Tuning an antibody against an Actinokineospora ACT domain

The surface this antibody Fv covers belongs to an ACT domain-containing protein from Actinokineospora. It spans a short helical stretch with aspartates and a methionine, a loop bearing a glutamate and a histidine, and neighboring strands with several leucines.

Target sequence: MTDPGPLRVLVTVDDDGMGRLPDLVADLRAVGLSVDAVLEHVGVVTGSIDPAGVAGVRAVLGVEGIELERSDWGF

Starting antibody: VH: EVKLLESGGGLVQPGGSQKLSCAASGFTFSKYPMSWVRQAPGKGLEWIGEIKTDGNTTNYTPSLKDKFIISRDNAKNTLYLQMSKVRSEDTALYYCARLVPNGLKYWGQGTTLTVSS VL: DIVMTQAAFSNPVTLGTSASISCRSSKSLELLFGIVVLYWYLQKPGQSPQLLIYQLTKRFSGVPDRFSSSGSGTDFTLRISRVEAEDVGVYYCAQALELPYTFGGGTKLEIK

The predicted pose of the binder on its target:
């Protein structure tokens, strides 16, 4: 079976993360997130990551959570 | 605790200039984008603009861009709003506000600019 | 610019009953993953605005659970169950999807 490829994800940031946002984005890249956009007013970082890296994202200081993009909502 | 205190309001003649200040304490000011929002008497809230942490990147409501200049002094923990060629419709209560995730949580008490006729 | 539209007044309510406040946007506020970039603010008499709701449905810390918000990408409703005297004020919806960030005109909650 072919590699399923990276997951598109949305990372939510808490207030402490906002105060270190450049470092937080760098930490996200270090755990394998390919960053597409940093949406400061929404408090989110969008991008893609290999499934194995998802746990690493949750461990980054200032990350509130991570959500995966789905092609078929409601499954 | 986060505190924001606006000052510099008062009475200004039409066509005049005014500079408002917002003193910040209780957080690392240099790490957060800041916004100005105004509220004309009896009216709703209008976002004026924002300035990023680098002190050089600004965004404005387009109709206000040529009249208002937002700046910041990170060493003094102070946000500024320079207004020029003020008109009667610029009479308002001016708030500074700090961004948190998903909104403007921290607001000052505002300072009133009154443009006399 | 995204226009946020609100009626200036709600129907007056009796203390302890429910109130609803409507807001409409001129463009969908839906972002990726079904996130809707809509905010609700309350401005009590003589006070600065305070953030109540973000991302359409999420209550900010310390906001009572009698405040709830729902809607689609363009039509939104803030509901206040068991209205208390402290809930009096003007409620603003706002969007931060696109520059310039914009507020609705505000809806005044009135008690009978």
């Amino acid at each position: 079976m072919t590699d399923p490829g990276p997951l598109r994800v949305l990372v939510t940031v808490d207030d402490d993360g906002m105060g270190r946002l450049p470092d937080l984005v760098a930490d996200l890249r270090a755990v394998g997130l390919s960053v597409d956009a940093v949406l400061e007013h929404v408090g989110v970082v969008t991008g893609s990551i290999d499934p194995a890296g998802v746990a690493g994202v949750r461990a980054v200081l200032g990350v509130e959570g991570i959500e995966l993009e789905r092609s078929d909502w409601g499954f | 605790e986060v505190k924001l205190l606006e000052s510099g309001g008062g009475l200004v003649q039409p066509g005049g200039s005014q500079k408002l200040s917002c003193a910040a304490s209780g957080f690392t000011f240099s790490k957060y984008p800041m916004s100005w929002v105004r509220q004309a008497p009896g009216k709703g809230l209008e976002w004026i603009g924002e300035i990023k942490t680098d002190g050089n990147t600004t965004n404005y409501t387009p109709s206000l861009k040529d009249k208002f200049i937002i700046s910041r002094d990170n060493a003094k923990n102070t946000l500024y709003l320079q207004m020029s060629k003020v008109r009667s419709e610029d009479t308002a209560l001016y708030y500074c506000a700090r961004l948190v995730p998903n909104g403007l949580k921290y607001w000052g008490q505002g300072t009133t600019l009154t443009v006399s006729s | 610019d995204i226009v946020m539209t609100q009626a200036a007044f709600s129907n007056p309510v009796t203390l302890g009953t429910s109130a609803s406040i409507s807001c409409r946007s001129s463009k969908s506020l839906e972002l990726l993953f079904g996130i809707v970039v809509l905010y609700w603010y309350l401005q009590k008499p003589g006070q600065s605005p305070q953030l109540l709701i973000y991302q359409l449905t999420k209550r900010f810390s310390g906001v009572p659970d009698r405040f709830s918000s729902s809607g689609s990408g363009t039509d939104f409703t803030l509901r206040i169950s068991r209205v208390e005297a402290e809930d009096v004020g003007v409620y603003y919806c706002a969007q931060a999807l696109e520059l310039p960030y914009t507020f609705g005109g505000g809806t005044k909650l009135e008690i009978k």

All structures and binding outcomes here are computed, and none is measured. Numbering runs sequentially along each chain, rather than following an antibody scheme. Each candidate is made from and compared with the reference, the best design so far.

1. What happens with isoleucine in place of light-chain Phe33, in CDR-L1? Prediction: binding is essentially unchanged, and the reference stays. The phenylalanine rests on the target's Arg8, Val9, Leu10 and Glu69, while isoleucine only grazes Leu10 and Arg70. A new hydrogen bond from light-chain Gln55 to the backbone of target Val42 may offset the lost packing.

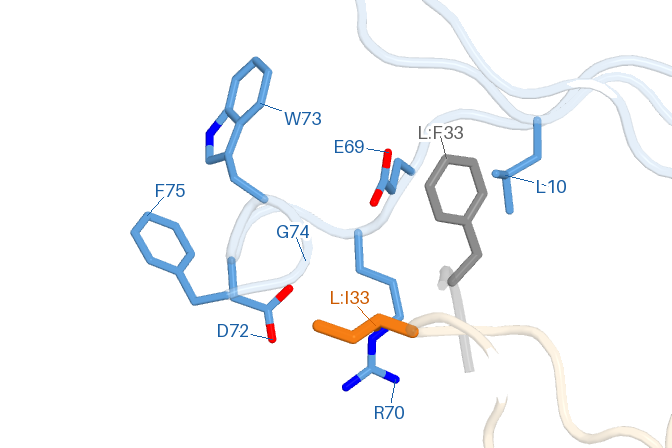
Isoleucine in place of light-chain Phe33 near target Leu10, Glu69 and Arg70, with the old side chain gray, the new one orange and target residues blue, as in all close-ups. Dashes in these pictures mark polar contacts in a single prediction; the text goes by what most predictions agree on, which may be fewer bonds.

2. What about asparagine in place of light-chain Phe33, together with glutamine in place of light-chain Ala96 in CDR-L3? Prediction: the modelled interaction gets weaker, so neither is kept. Phe33 had covered the strand around target Leu10, and Ala96 had touched target His41. The mutant cannot be placed reliably on the target. Both mutations make a nonpolar contact residue polar, but their effects cannot be separated.

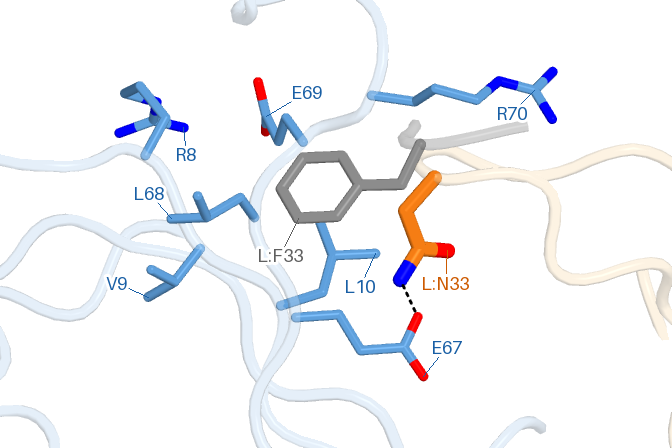
Asparagine in place of light-chain Phe33, with target Arg8 to Leu10 and Glu67 to Arg70.

3. How does methionine fare in place of heavy-chain Pro101, in CDR-H3? Prediction: it scores level with the reference, which stands. Proline nestles against the target's Val13, Asp14, Asp15 and Met18. Methionine keeps Asp14 and Met18 and reaches Glu64, apparently an even trade for another nonpolar side chain.

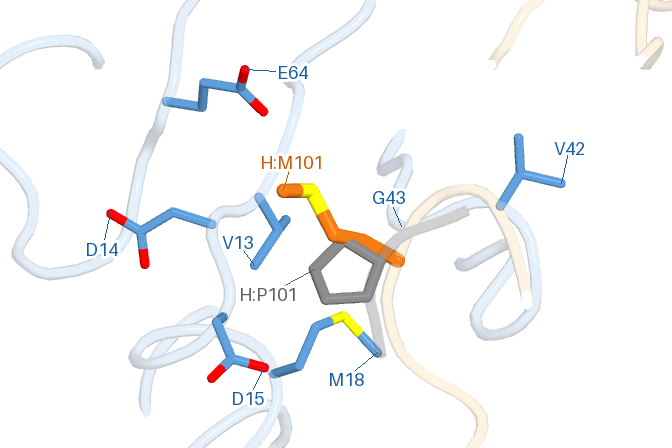
Methionine in place of heavy-chain Pro101, with target Val13, Asp14, Asp15, Met18 and Glu64.

4. What does phenylalanine do in place of heavy-chain Pro33, in CDR-H1? Prediction: affinity increases, and this candidate becomes the reference. Proline scarcely reaches the target's Glu40, whereas the aromatic ring lies against both Glu40 and His41. Heavy-chain Glu50 also comes into contact with His41. The larger side chain probably fills open space beside this loop.

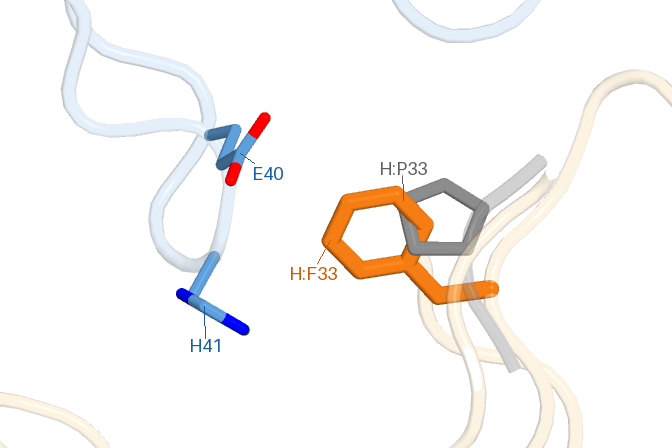
Phenylalanine in place of heavy-chain Pro33, beside target Glu40 and His41.

5. Does proline in place of light-chain Leu32, in CDR-L1, make a difference? Prediction: affinity holds about steady, and the mutation is not kept. Leucine skims the target's Arg8 and Leu10, and proline skims only Leu10. Light-chain Leu31 loses target Leu39, while heavy-chain Leu99 gains target Met18 and heavy-chain Asn102 forms a backbone hydrogen bond with target Val42. These shifts seem to cancel.

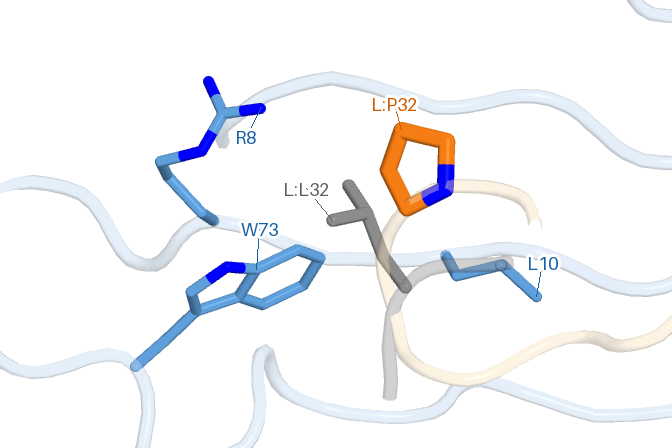
Proline in place of light-chain Leu32, with target Arg8, Leu10 and Trp73.

6. What follows from glycine in place of heavy-chain Phe33? Prediction: the mutation is computed to be unfavorable, and phenylalanine stays. With no side chain, the position loses its hold on the target's Glu40 and His41, and heavy-chain Val100 slips off target Asp15. Like the comparison with proline, this suggests that the ring's packing matters.

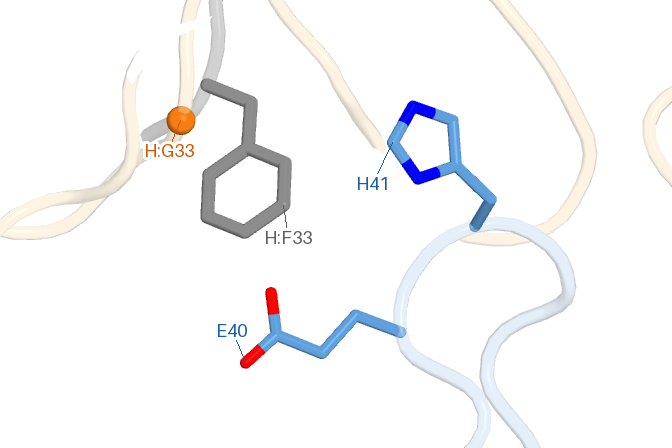
Glycine in place of heavy-chain Phe33, beside target Glu40 and His41.

7. How about valine in place of light-chain Glu30, in CDR-L1? Prediction: modelled binding is about the same, and the reference remains. Neither side chain makes lasting contact with the target, which may be why removing the charge matters so little.

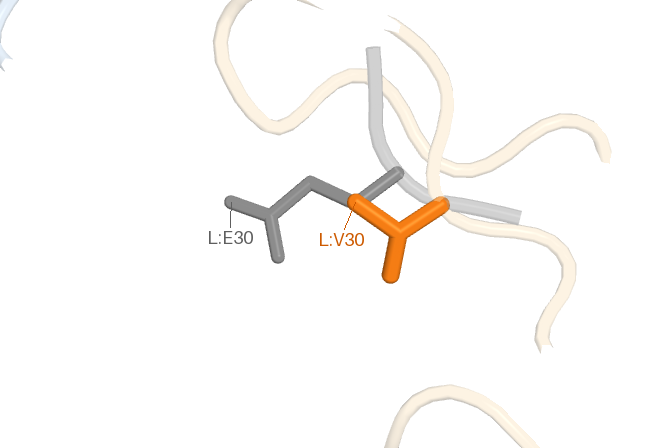
Valine in place of light-chain Glu30, with no target residue close enough to draw.

8. What is the effect of histidine in place of heavy-chain Arg98, in CDR-H3? Prediction: it scores below the reference and is dropped. Arginine forms a salt bridge with the target's Asp15, while the shorter, mostly neutral histidine makes no stable contact. Heavy-chain Lys105 takes over the bridge, but heavy-chain Leu99 loses target His41 and heavy-chain Pro101 loses target Asp14. Arginine may therefore help seat the loop as well as pair the charge.

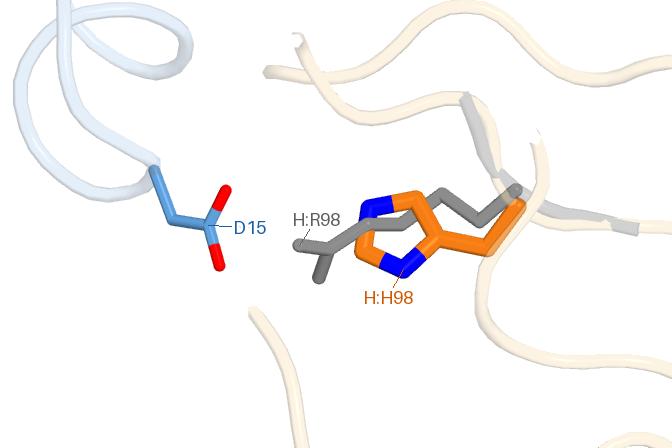
Histidine in place of heavy-chain Arg98, with target Asp15.

9. What happens with lysine in place of heavy-chain Pro101? Prediction: affinity decreases, so proline stays. Lysine keeps the target's Met18 and forms a salt bridge with Glu64, but gives up Val13, Asp14 and Asp15. Heavy-chain Tyr32 loses its hydrogen bond to Asp15 and its contact with Met18, and heavy-chain Phe33 loses target His41. Since methionine is tolerated, the charged tip may be what pulls the interface out of position.

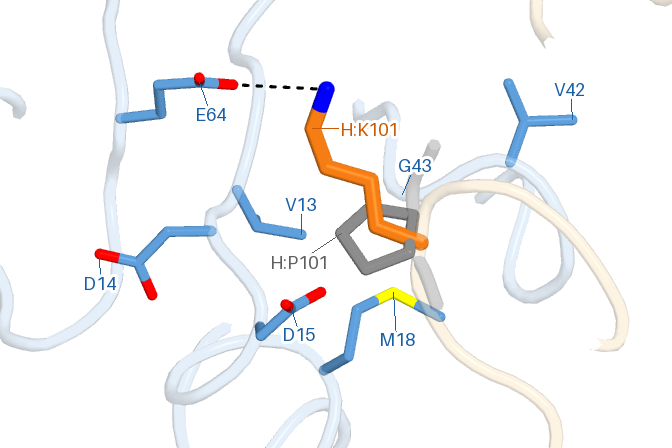
Lysine in place of heavy-chain Pro101, with target Val13, Asp14, Asp15, Met18 and Glu64.

10. And alanine in place of heavy-chain Lys52, in CDR-H2? Prediction: the modelled interaction gets much weaker, and the mutation is discarded. Lysine forms a salt bridge with the target's Glu40, which alanine cannot make, and the mutant has no dependable modelled position on the target. That charge pair likely helps anchor the antibody.

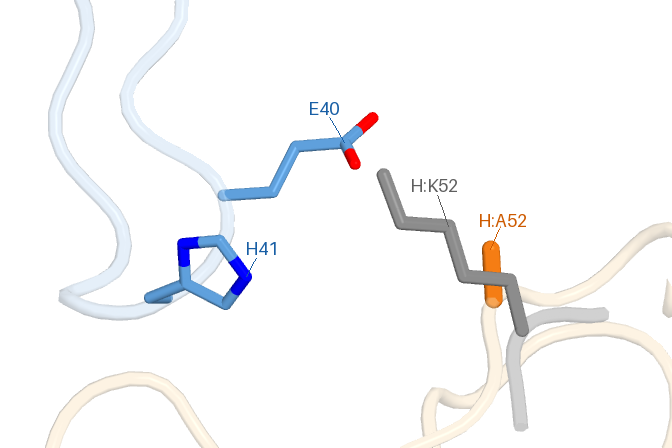
Alanine in place of heavy-chain Lys52, with target Glu40 and His41.

11. How does alanine fare in place of heavy-chain Val100, in CDR-H3? Prediction: the mutation is computed to be favorable, giving a new reference. Valine presses on the target's Asp15, while alanine only brushes Asp15 and Met18. Next door, heavy-chain Leu99 now packs against Met18. The smaller side chain may let the loop settle more comfortably.

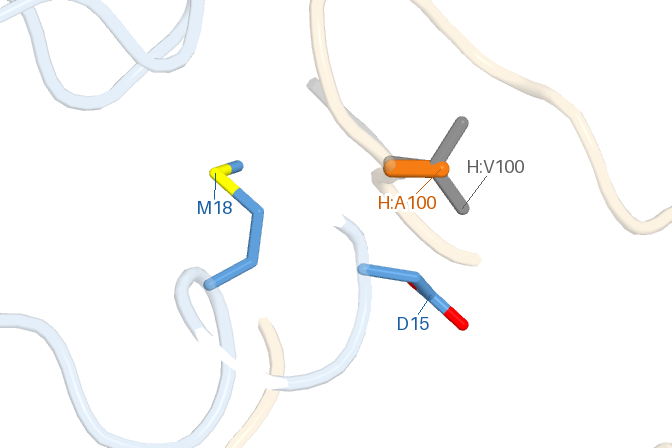
Alanine in place of heavy-chain Val100, near target Asp15 and Met18.

12. What does histidine do in place of heavy-chain Gly103, in CDR-H3? Prediction: affinity decreases sharply, and glycine stays. Neither residue holds a contact with the target, yet heavy-chain Leu99 comes away from target Met18. The contacts alone hardly explain so large a drop. Glycine may permit a backbone shape or tight fit that the loop needs.

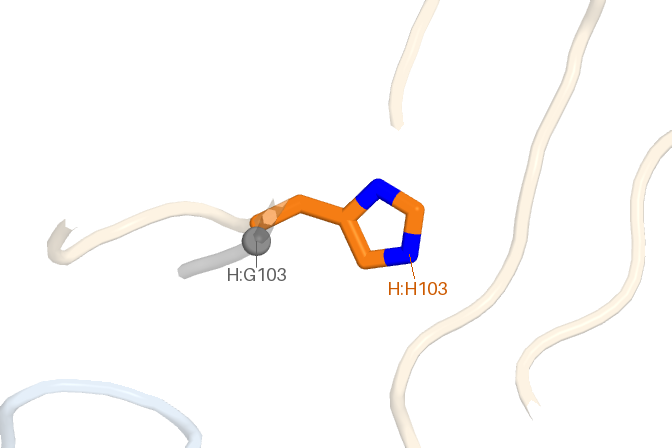
Histidine in place of heavy-chain Gly103, with no target residue close enough to draw.

13. What about leucine in place of light-chain Phe60 in CDR-L2, together with phenylalanine in place of light-chain Tyr101 in CDR-L3? Prediction: the pair is expected to strengthen binding, and both enter the reference. Position 60 makes no steady target contact either way, and the ring at 101 lies against target His41 with or without its hydroxyl. The contacts do not explain the gain, and neither mutation can be credited alone.

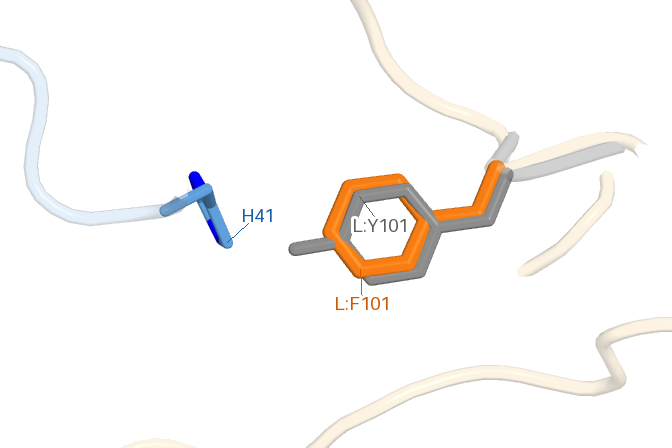
Phenylalanine in place of light-chain Tyr101, beside target His41.

14. What follows from glutamine in place of heavy-chain Tyr32, in CDR-H1? Prediction: this candidate scores below the reference and is set aside. Tyrosine hydrogen-bonds to the backbone of target Asp15 and covers Met18 and Gly19. Glutamine only grazes Asp15 and Met18, and heavy-chain Pro101 loses target Val13. The helical stretch seems to suit a broad ring with a polar tip.

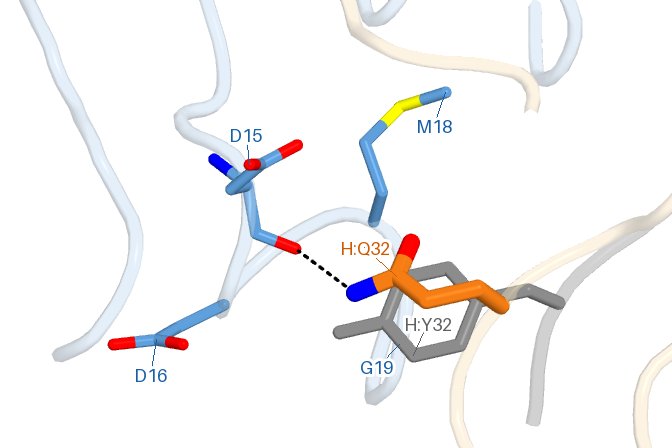
Glutamine in place of heavy-chain Tyr32, with target Asp15, Asp16, Met18 and Gly19.

15. What is the effect of methionine in place of heavy-chain Ala100? Prediction: it is expected to weaken binding, so alanine remains. Alanine lightly touches the target's Asp15, Met18 and His41, whereas methionine leans on Asp15. Heavy-chain Arg98 yields its Asp15 salt bridge to heavy-chain Lys105, and heavy-chain Leu99 loses Met18, although light-chain Val37 gains target Val42. As with valine, extra bulk appears to disturb the neighbors.

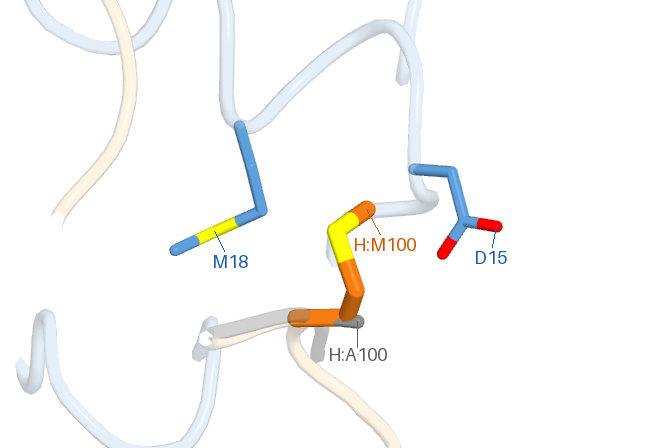
Methionine in place of heavy-chain Ala100, near target Asp15 and Met18.

16. How does glutamate fare in place of heavy-chain Asn102, in CDR-H3? Prediction: the modelled interaction gets stronger, and the mutation is carried forward. Asn102 makes a backbone hydrogen bond with target His41 in the starting design, but has no steady target contact in the reference. Glutamate has none either, so the contacts leave this gain unexplained.

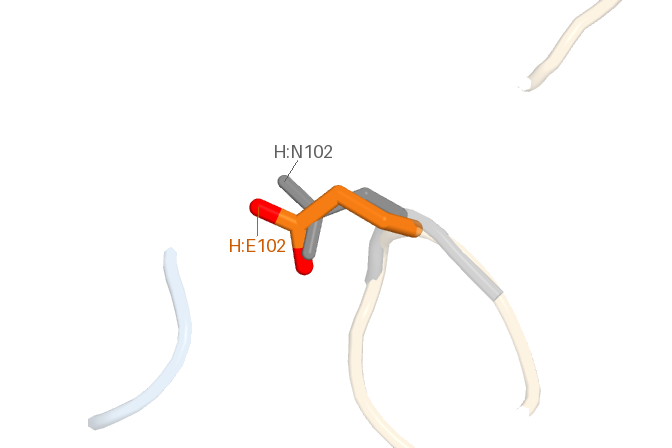
Glutamate in place of heavy-chain Asn102, with no target residue close enough to draw.

17. What happens with phenylalanine in place of both heavy-chain Lys52 and heavy-chain Leu99? Prediction: affinity decreases, and the reference stands. At 52, the salt bridge with target Glu40 gives way to glancing contact with Glu40 and His41. At 99, the ring keeps target His41 but loses Met18. The alanine result at 52 makes the missing bridge a plausible cause, though either mutation could contribute.

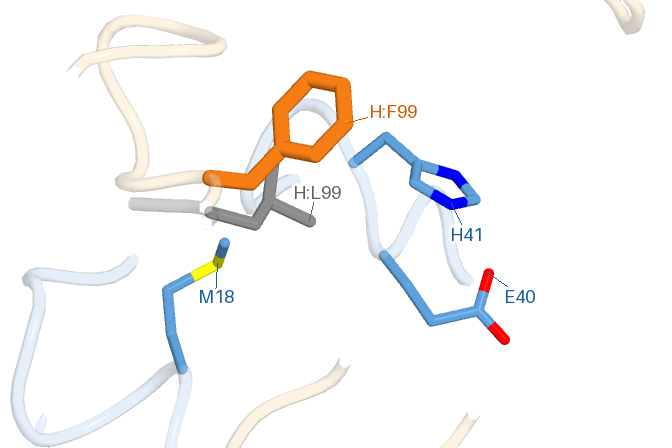
Phenylalanine in place of heavy-chain Leu99, with target Met18, Glu40 and His41.

The best design overall is candidate 16, which carries heavy-chain Phe33, Ala100 and Glu102 with light-chain Leu60 and Phe101. Its predicted binding is far stronger than that of the starting antibody, and its interface is modelled with confidence.

Final antibody: VH: EVKLLESGGGLVQPGGSQKLSCAASGFTFSKYFMSWVRQAPGKGLEWIGEIKTDGNTTNYTPSLKDKFIISRDNAKNTLYLQMSKVRSEDTALYYCARLAPEGLKYWGQGTTLTVSS VL: DIVMTQAAFSNPVTLGTSASISCRSSKSLELLFGIVVLYWYLQKPGQSPQLLIYQLTKRLSGVPDRFSSSGSGTDFTLRISRVEAEDVGVYYCAQALELPFTFGGGTKLEIK

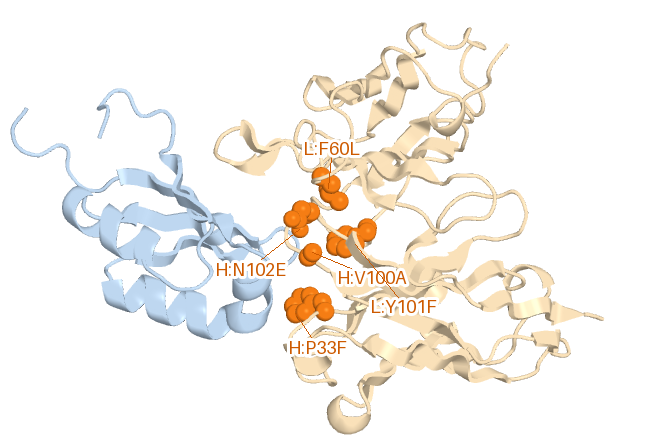
The whole final complex, with the target pale blue, the antibody pale orange and the side chains that differ from the start as orange spheres.

So what does this target want? The predictions favor long, positively charged partners for its Glu40 and Asp15, supplied by heavy-chain Lys52 and Arg98. They also favor aromatic rings at heavy-chain 32, against the Asp15 to Gly19 stretch, and at heavy-chain 33, against Glu40 and His41. Target His41 is further enclosed by heavy-chain Glu50, which hydrogen-bonds to it, and by heavy-chain Leu99 and light-chain Leu99 and Phe101.

In CDR-H3, the modelled preference is for alanine at 100, proline or methionine at 101, glycine at 103 and, for unclear reasons, glutamate at 102, with Leu99 free to reach target Met18. Light-chain Leu31, Phe33 and Ile35 provide nonpolar cover around target Leu10 and Leu39, and CDR-L1 tolerates the single mutations tried. The predictions argue against removing either salt-bridging residue, stripping the CDR-H1 rings, adding bulk at heavy-chain 100 or 103, or putting lysine at heavy-chain 101, even though it gains a salt bridge.